# Fitting an antibody to an SMI1/KNR4 family protein

The site on this actinomycete SMI1/KNR4 family protein mixes aromatic and aliphatic side chains with acidic and basic loops. An antibody Fv must cover nonpolar surface while leaving nearby charges either paired or in water. All structures and binding effects here are computed predictions, not measurements.

Target: MEPESHWAGLLADYAPPHPERSWFEPRLWPLLRAAAGQPALRRVYPIISLNRLTVFHSPEVFRRAPEDRWPAVVVGSDGLYAVVSDVWSDEATMVLTTADPGLAAEKLASLVEEILDDGM

Starting Fv: VH: QVQLVQSGAEVKKPGSSVKVSCKASGYISKLFIISWVRQAPGQGLEWIGGIIWYFRTANYNAKFQGRVTITVDKSTTTAYMELSSLRSEDTAVYFCARLSFGRYAWGMDVWGQGTTVTVSS VL: DIQMTQSPSSLSASVGDRVTITCKASQSIYSFLAWYQQKPGKAPKFLIYAASNLHSGVPDRFSGSGSGTDFTLTISSLQPEDFATYFCQQLLQYPLTFGQGTKLEIK

This is the structural model for those sequences.
């Protein structure tokens, strides 16, 4: 299944109207819309886990993914987003905290571009 | 190395509240989640809720929504779980646990010793 | 909510036996699954993360497999200290649901 299909699926799952069963779920939608518009991110597979948007080269090889550094966006309180450079780090590697989901998506995309370029 | 030490056993009457503490020692990453899990006698494990250390905002199991509050005091590195409107079926051992997202630990890798809460008339 | 169903709910086995415990999720959780061991009166002990990876200090007779919805914990040669209750837990999304447990008893 292609990465673009995964993005489309997540967008459909989180599109309004969305039940507010947790404080972070309504805040995921603007982030997902902004992230899905980023060309670099459409080359990778998004997963929403808890309050975070993570991206991987394939969800089917999740256990091999921990060997690579993959960035994520953590949704915080009051619409704040924390972009982390490595979702697997025991150390918090927050490189940006912003209220703007567009800026968070752009930063996530730039970190992914660095990974894809190094891997090419 | 992280250790989680919980407050002592509590005996409560129906309708009252209980507040259990969970003091962390050692390093706590900003994005770790301190979770609360309970186990009624002879039963399985039930997730109550959790709080992200850095943001101090919690997520709750809908079963407990409206009765549970999870908080953090960063100055004492202590998490708290308060359960109100207690019923006899809230009798359980209450655990705190750290949910880690590390490269070699994606799970609840550190647990407190448990706090027995007994709700009886 | 993602439901986690373990089977069997209990099982009797002898030291040296190979045992298999299964865990089924009501929807795909990819590999966001952990296994725990719990002995009476104790907190759960972390065994396996990301479906198949042993936590530090866990004996290599334990192994985990699966992804998506179907997961298995295997103990290749049962030891006396392995008699306990085993739980799986999904970690993909809140609420972080556990399976109902599998009690492993000495035969």
């Amino acid at each position: 299944m292609e990465p673009e299909s995964h993005w489309a699926g997540l967008l459909a799952d989180y599109a309004p109207p969305h039940p507010e069963r947790s404080w972070f779920e309504p805040r995921l939608w603007p982030l997902l819309r902004a992230a899905a518009g980023q060309p670099a991110l459409r080359r990778v597979y998004p997963i929403i886990s808890l309050n975070r948007l993570t991206v991987f080269h394939s969800p089917e090889v999740f256990r091999r993914a921990p060997e690579d550094r993959w960035p994520a966006v953590v949704v915080g309180s009051d619409g704040l987003y924390a972009v982390v450079s490595d979702v697997w780090s025991d150390e918090a590697t927050m490189v940006l905290t912003t209220a703007d989901p567009g800026l968070a998506a752009e930063k996530l995309a730039s970190l992914v571009e660095e990974i894809l370029d190094d891997g090419m | 190395q992280v250790q989680l030490v919980q407050s002592g056993a509590e005996v409560k009457k129906p309708g009252s509240s209980v507040k259990v503490s969970c003091k962390a020692s050692g390093y706590i990453s900003k994005l770790f989640i301190i979770s609360w899990v309970r186990q009624a006698p002879g039963q399985g494990l039930e997730w109550i809720g959790g709080i992200i250390w850095y943001f101090r905002t919690a997520n709750y199991n809908a079963k407990f929504q409206g009765r549970v509050t999870i908080t953090v005091d960063k100055s004492t590195t202590t998490a708290y779980m308060e359960l109100s409107s207690l019923r006899s079926e809230d009798t359980a051992v209450y655990f705190c646990a750290r949910l880690s997202f590390g490269r070699y630990a994606w799970g609840m890798d550190v647990w407190g010793q448990g706090t027995t809460v007994t709700v009886s008339s | 909510d993602i439901q986690m169903t373990q089977s069997p709910s209990s099982l009797s086995a002898s030291v040296g036996d190979r045992v298999t415990i299964t865990c089924k999720a009501s929807q795909s959780i990819y590999s966001f699954l952990a296994w725990y061991q719990q002995k009476p009166g104790k907190a759960p002990k972390f065994l396996i993360y990301a479906a198949s990876n042993l936590h530090s200090g866990v004996p290599d007779r334990f192994s985990g497999s699966g992804s998506g919805t179907d997961f298995t914990l295997t103990i290749s040669s049962l030891q006396p200290e392995d008699f306990a209750t085993y739980f799986c837990q999904q970690l993909l999304q809140y609420p972080l649901t556990f399976g109902q447990g599998t009690k492993l008893e000495i035969k």

Numbering is sequential along each chain. Antibody residues are marked heavy or light, and all others belong to the target.

## The light loops and the Trp23–Phe24 patch

Step 1 puts serine in place of heavy Asn59 and phenylalanine in place of light Leu92. Predicted binding is about the same, so the start remains the working design. Serine keeps the hydrogen bond to Trp23 but gives up packing against Trp23 and Phe24. Phenylalanine preserves the bonds to Ser49 and Leu50, which use the antibody's backbone.

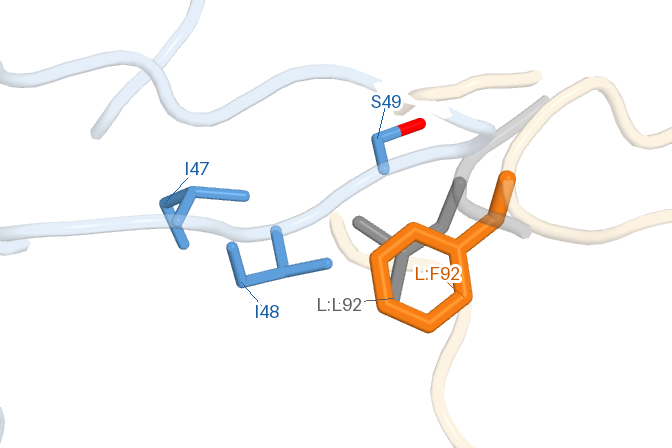
Phenylalanine in place of light Leu92 near Ile47, Ile48 and Ser49, with the old side chain gray, the new orange and target residues blue. Dashes in these pictures mark polar contacts in a single prediction; the text counts only contacts that most of the models share.

Step 2, serine in place of light Asn53 and glycine in place of light Tyr94, gives a far poorer predicted binder. Light position 53 has no steady contact either way. The tyrosine covers Phe24 and Leu50, whereas glycine only grazes Leu50, so losing the ring is the likelier cause.

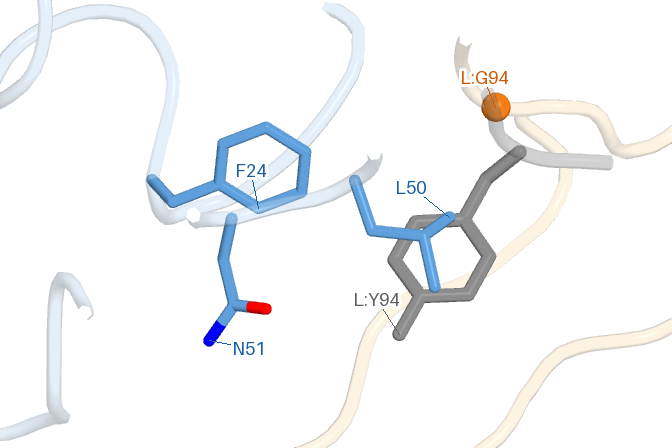
Glycine in place of light Tyr94, with target Phe24, Leu50 and Asn51.

Step 3 tries tyrosine in place of heavy Arg103 and arginine in place of light Leu91, making a comparable predicted binder that is not kept. The heavy mutation trades an Asp86 salt bridge and backbone contacts at Pro66, Glu67 and Trp88 for Trp88 packing and a Val87 backbone bond. The light mutation loses a Ser49 bond and brings positive charge near Arg52.

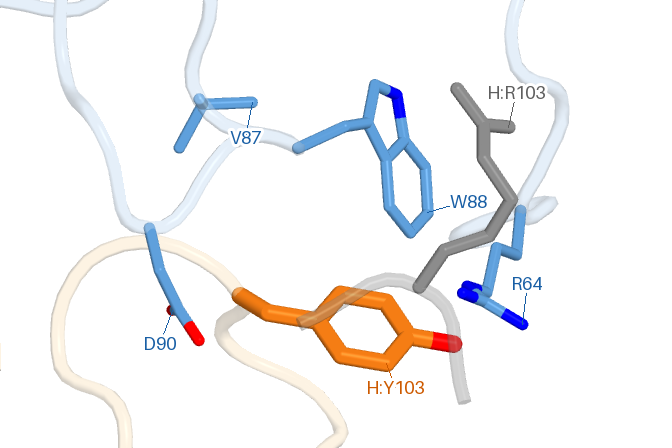
Tyrosine in place of heavy Arg103 near target Val87 and Trp88, with the old binder laid onto the new pose.

In step 4, serine in place of heavy Thr57 and leucine in place of light Ser31 leave predicted binding about level. Serine stays against Trp23 and hydrogen bonds to Ser77 instead of packing there, while leucine keeps Phe62 and reaches Arg63. Despite the added contacts, neither is kept.

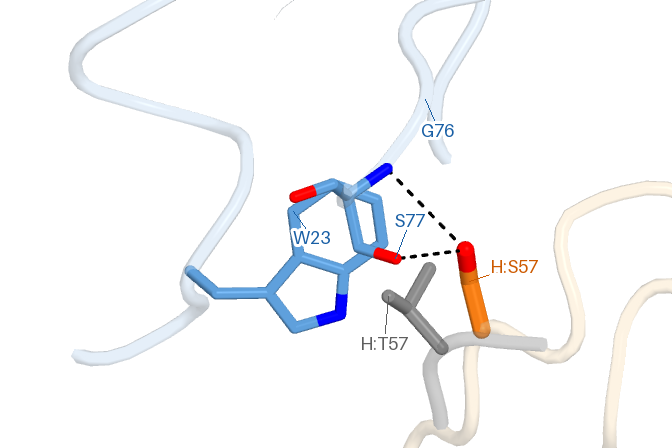
Serine in place of heavy Thr57, with target Trp23, Gly76 and Ser77.

## Heavy CDR3 and its neighbours

Step 5 puts threonine in place of heavy Phe101, arginine in place of heavy Gly102 and phenylalanine in place of heavy Trp106. The result is a better predicted binder and becomes the working design. Threonine largely releases Leu50 and Arg52. Arginine forms a salt bridge to Asp90, which glycine hardly reached, and phenylalanine adds Phe62 to the existing Trp88 contact. Charge pairing and aromatic packing plausibly help, but their contributions cannot be separated.

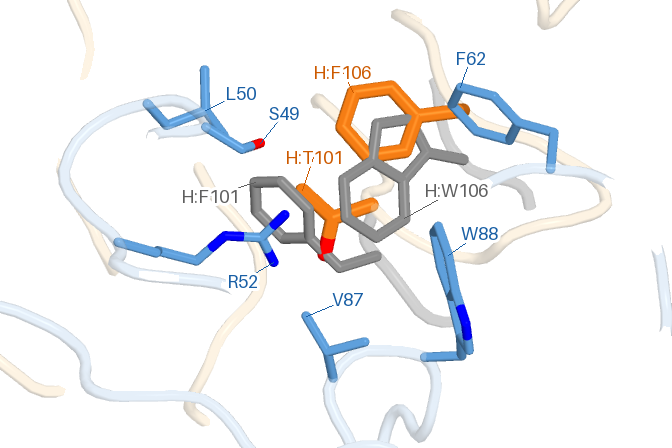
Threonine in place of heavy Phe101 and phenylalanine in place of heavy Trp106, with target Leu50, Arg52, Phe62 and Trp88.

With isoleucine in place of heavy Arg102 and phenylalanine in place of light Leu96, step 6 yields a far poorer predicted binder. No reliable pose emerges, so the new contacts are unknown. Isoleucine cannot keep the Asp90 salt bridge, and phenylalanine may crowd the spot where leucine meets Leu50.

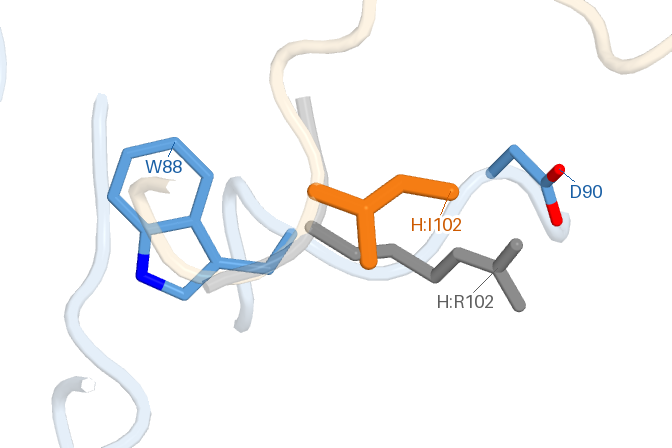
Isoleucine in place of heavy Arg102, with target Trp88 and Asp90.

Step 7 introduces aspartate in place of heavy Tyr104 and valine in place of light Leu91. This is a better predicted binder, and both mutations carry forward. Tyrosine lies against Arg64, whereas aspartate only brushes it; valine, like leucine, scarcely meets Leu50. Aspartate may suit the nearby positive charge, though no salt bridge appears. Elsewhere, heavy Tyr27 gains a bond to Glu91 and heavy Phe55 reaches Met94, but other contacts lapse, leaving the cause uncertain.

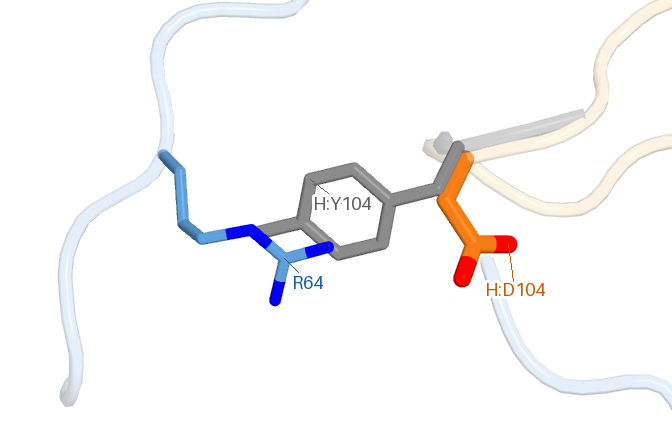
Aspartate in place of heavy Tyr104, with target Arg64.

Step 8, glycine in place of heavy Asn59 and arginine in place of heavy Phe106, makes a poorer predicted binder. Glycine loses the hydrogen bond and packing at Trp23. Arginine keeps Trp88 and bonds to Ser49 but leaves Phe62. Either loss could matter.

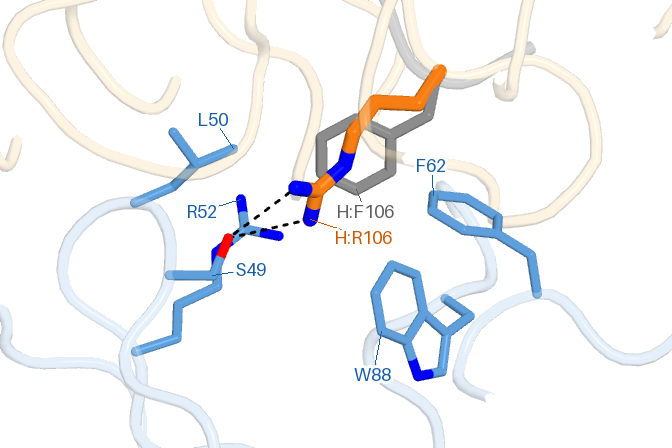
Arginine in place of heavy Phe106, with target Ser49, Phe62 and Trp88.

Step 9 tests leucine in place of heavy Ile52 and isoleucine in place of heavy Leu99. Predicted binding hardly moves, and the working design stands. Heavy position 52 stays at the fringe of Asn51, while heavy position 99 loses its Leu50 packing at little apparent cost.

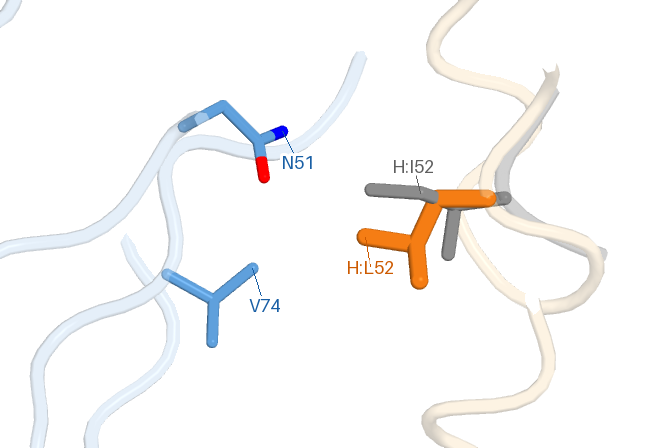
Leucine in place of heavy Ile52, with target Asn51 and Val74.

## Heavy CDR1 and the Asp90 loop

Step 10 puts glycine in place of heavy Ser29 and serine in place of heavy Ile52, giving a better predicted binder that becomes the working design. Both positions touch less: packing on Asp90 fades, as does the marginal Asn51 contact. However, heavy Lys30 and heavy Leu31 now bond backbone to backbone with Asp90. Glycine's flexibility may let the loop settle there, although the serine could also contribute.

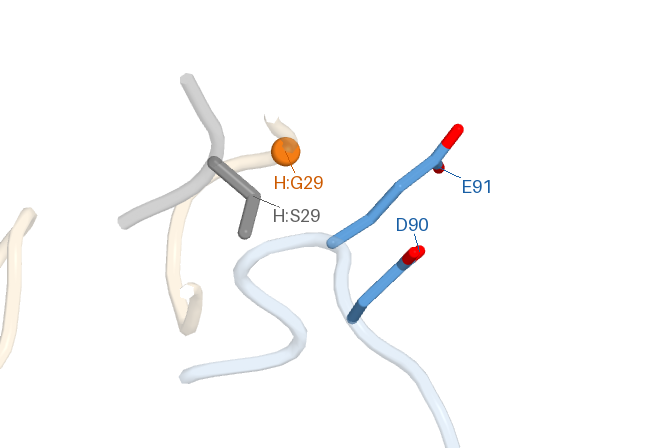
Glycine in place of heavy Ser29, with target Asp90 and Glu91.

Step 11 combines aspartate in place of heavy Phe32, asparagine in place of heavy Ser100 and leucine in place of light Tyr30. It gives a similar predicted binder and is set aside. Neither heavy position had a steady contact, but aspartate now approaches the like-charged Asp90, whose backbone bonding shifts to heavy Tyr27. Leucine covers Ile47 as tyrosine does.

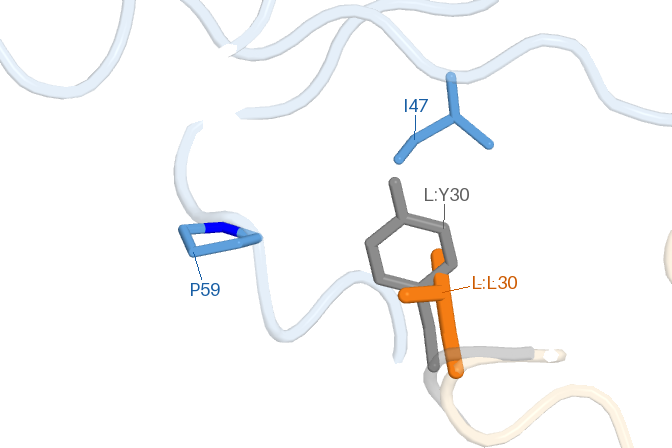
Leucine in place of light Tyr30, with target Ile47 and Pro59.

In step 12, glutamate in place of heavy Lys30 and lysine in place of heavy Leu31 leave predicted binding essentially unchanged and are not kept. Both retain their Asp90 backbone bonds, which may explain the tolerance. Lysine adds bonds to the Asp86 and Ser89 backbone, while glutamate bonds to Ala92 but sits near the negative Glu91.

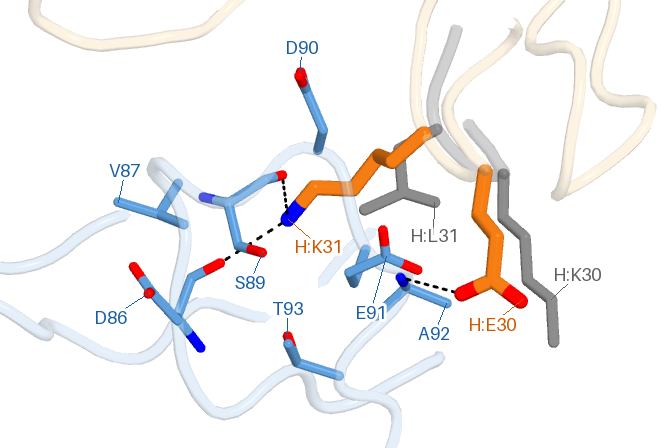
Glutamate in place of heavy Lys30 and lysine in place of heavy Leu31, with target Asp86, Asp90, Glu91 and Ala92.

## Around Phe24, Phe62 and Trp88

Step 13, glutamine in place of light Ser31 and tyrosine in place of light Phe32, gives a comparable predicted binder, so the working design stays. Glutamine keeps Phe62 and adds a bond to the Val61 backbone. Either ring covers Ile47, Val61 and Phe62, suggesting that the hydroxyl adds little.

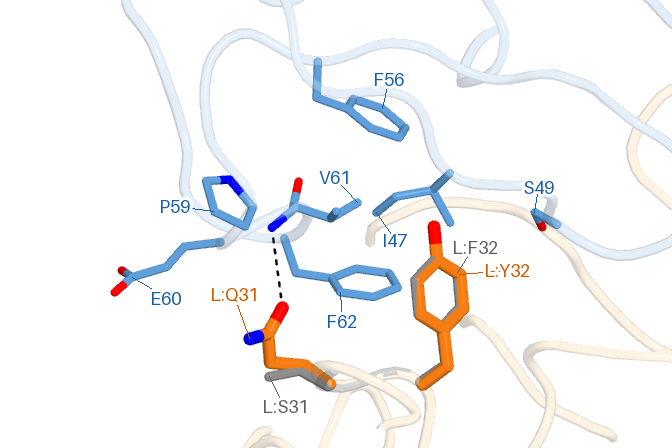
Glutamine in place of light Ser31 and tyrosine in place of light Phe32, with target Ile47, Val61 and Phe62.

Step 14 uses glutamate in place of heavy Arg56 and phenylalanine in place of light Tyr94. Predicted binding is much the same, and neither is adopted. Heavy position 56 has no lasting contact with either charge. Phenylalanine keeps Phe24 and Leu50 and adds Asn51; together with step 2, this points to the ring as the useful part.

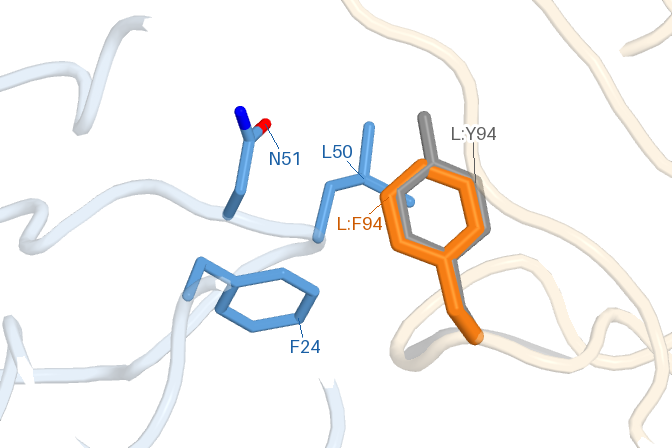
Phenylalanine in place of light Tyr94, with target Phe24, Leu50 and Asn51.

Step 15 puts isoleucine in place of heavy Thr101, tyrosine in place of heavy Arg103 and leucine in place of light Gln93. It produces a far poorer predicted binder. Isoleucine remains peripheral, and leucine gains Ile48. Tyrosine keeps Phe62 and Trp88 and adds bonds to the target backbone, but loses the salt bridge that arginine now makes with Asp68. That loss may matter, yet step 3 tolerates the same mutation in another setting, so the contacts do not fully explain the drop.

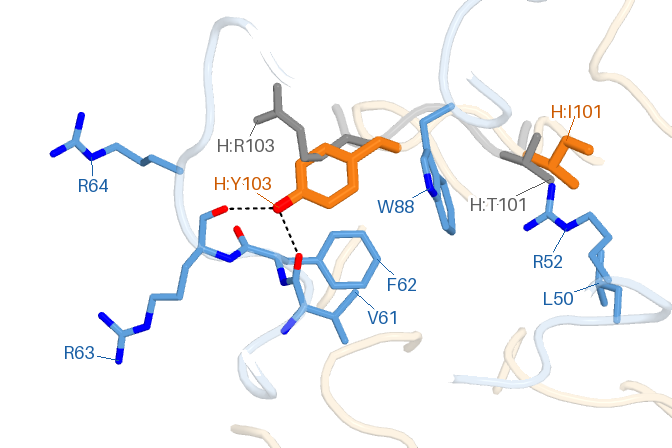
Isoleucine in place of heavy Thr101 and tyrosine in place of heavy Arg103, with target Leu50, Phe62, Arg64 and Trp88.

With glycine in place of heavy Lys30, tryptophan in place of heavy Arg102 and leucine in place of light Phe32, step 16 gives a far poorer predicted binder. The pose shifts, and the Asp90 backbone bonds disappear. Tryptophan lies against Thr54 and Val87 instead of Asp90, while leucine keeps Ile47 but trades Val61 and Phe62 for Ser49. Any of these changes could be responsible.

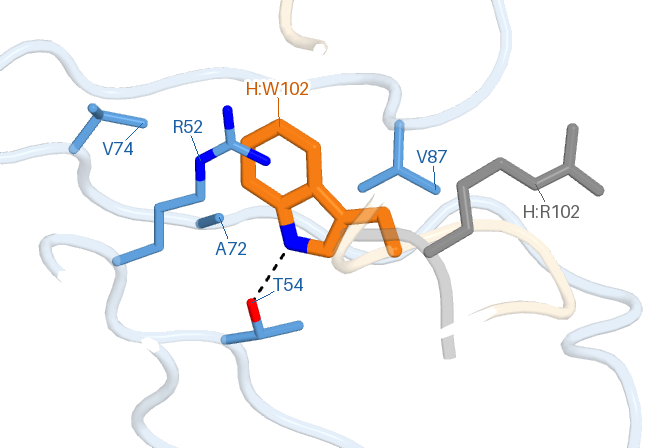
Tryptophan in place of heavy Arg102 near target Thr54 and Val87, with the old binder laid onto the new pose.

## The whole interface

The best design comes from step 10 and carries the mutations of steps 5, 7 and 10. It is a far better predicted binder than the start, with a confidently modelled interface.

Final Fv: VH: QVQLVQSGAEVKKPGSSVKVSCKASGYIGKLFIISWVRQAPGQGLEWIGGISWYFRTANYNAKFQGRVTITVDKSTTTAYMELSSLRSEDTAVYFCARLSTRRDAFGMDVWGQGTTVTVSS VL: DIQMTQSPSSLSASVGDRVTITCKASQSIYSFLAWYQQKPGKAPKFLIYAASNLHSGVPDRFSGSGSGTDFTLTISSLQPEDFATYFCQQVLQYPLTFGQGTKLEIK

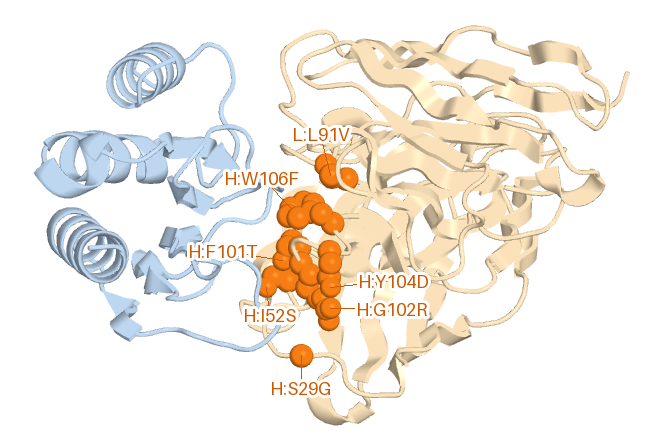
The final complex, with the target pale blue, the binder pale orange and side chains that differ from the start as orange spheres.

The predictions favor aromatic cover for the target's nonpolar patches: light position 94 on Phe24 and Leu50, light position 32 on Ile47, Val61 and Phe62, and heavy Phe106 on Phe62 and Trp88. Heavy Phe55 covers Val74, Ala82 and Met94, though it is never varied. At the polar edges, they favor heavy Arg102 beside Asp90, heavy Arg103 paired with Asp68, a hydrogen-bonding side chain at heavy position 59 for Trp23, and a heavy CDR1 backbone that can reach Asp90, perhaps helped by heavy Gly29.

They disfavor designs with glycine at light position 94 or heavy position 59, a hydrophobic replacement for heavy Arg102, or lost aromatic contact with Phe62. Because every step combines mutations, each of these preferences remains an inference.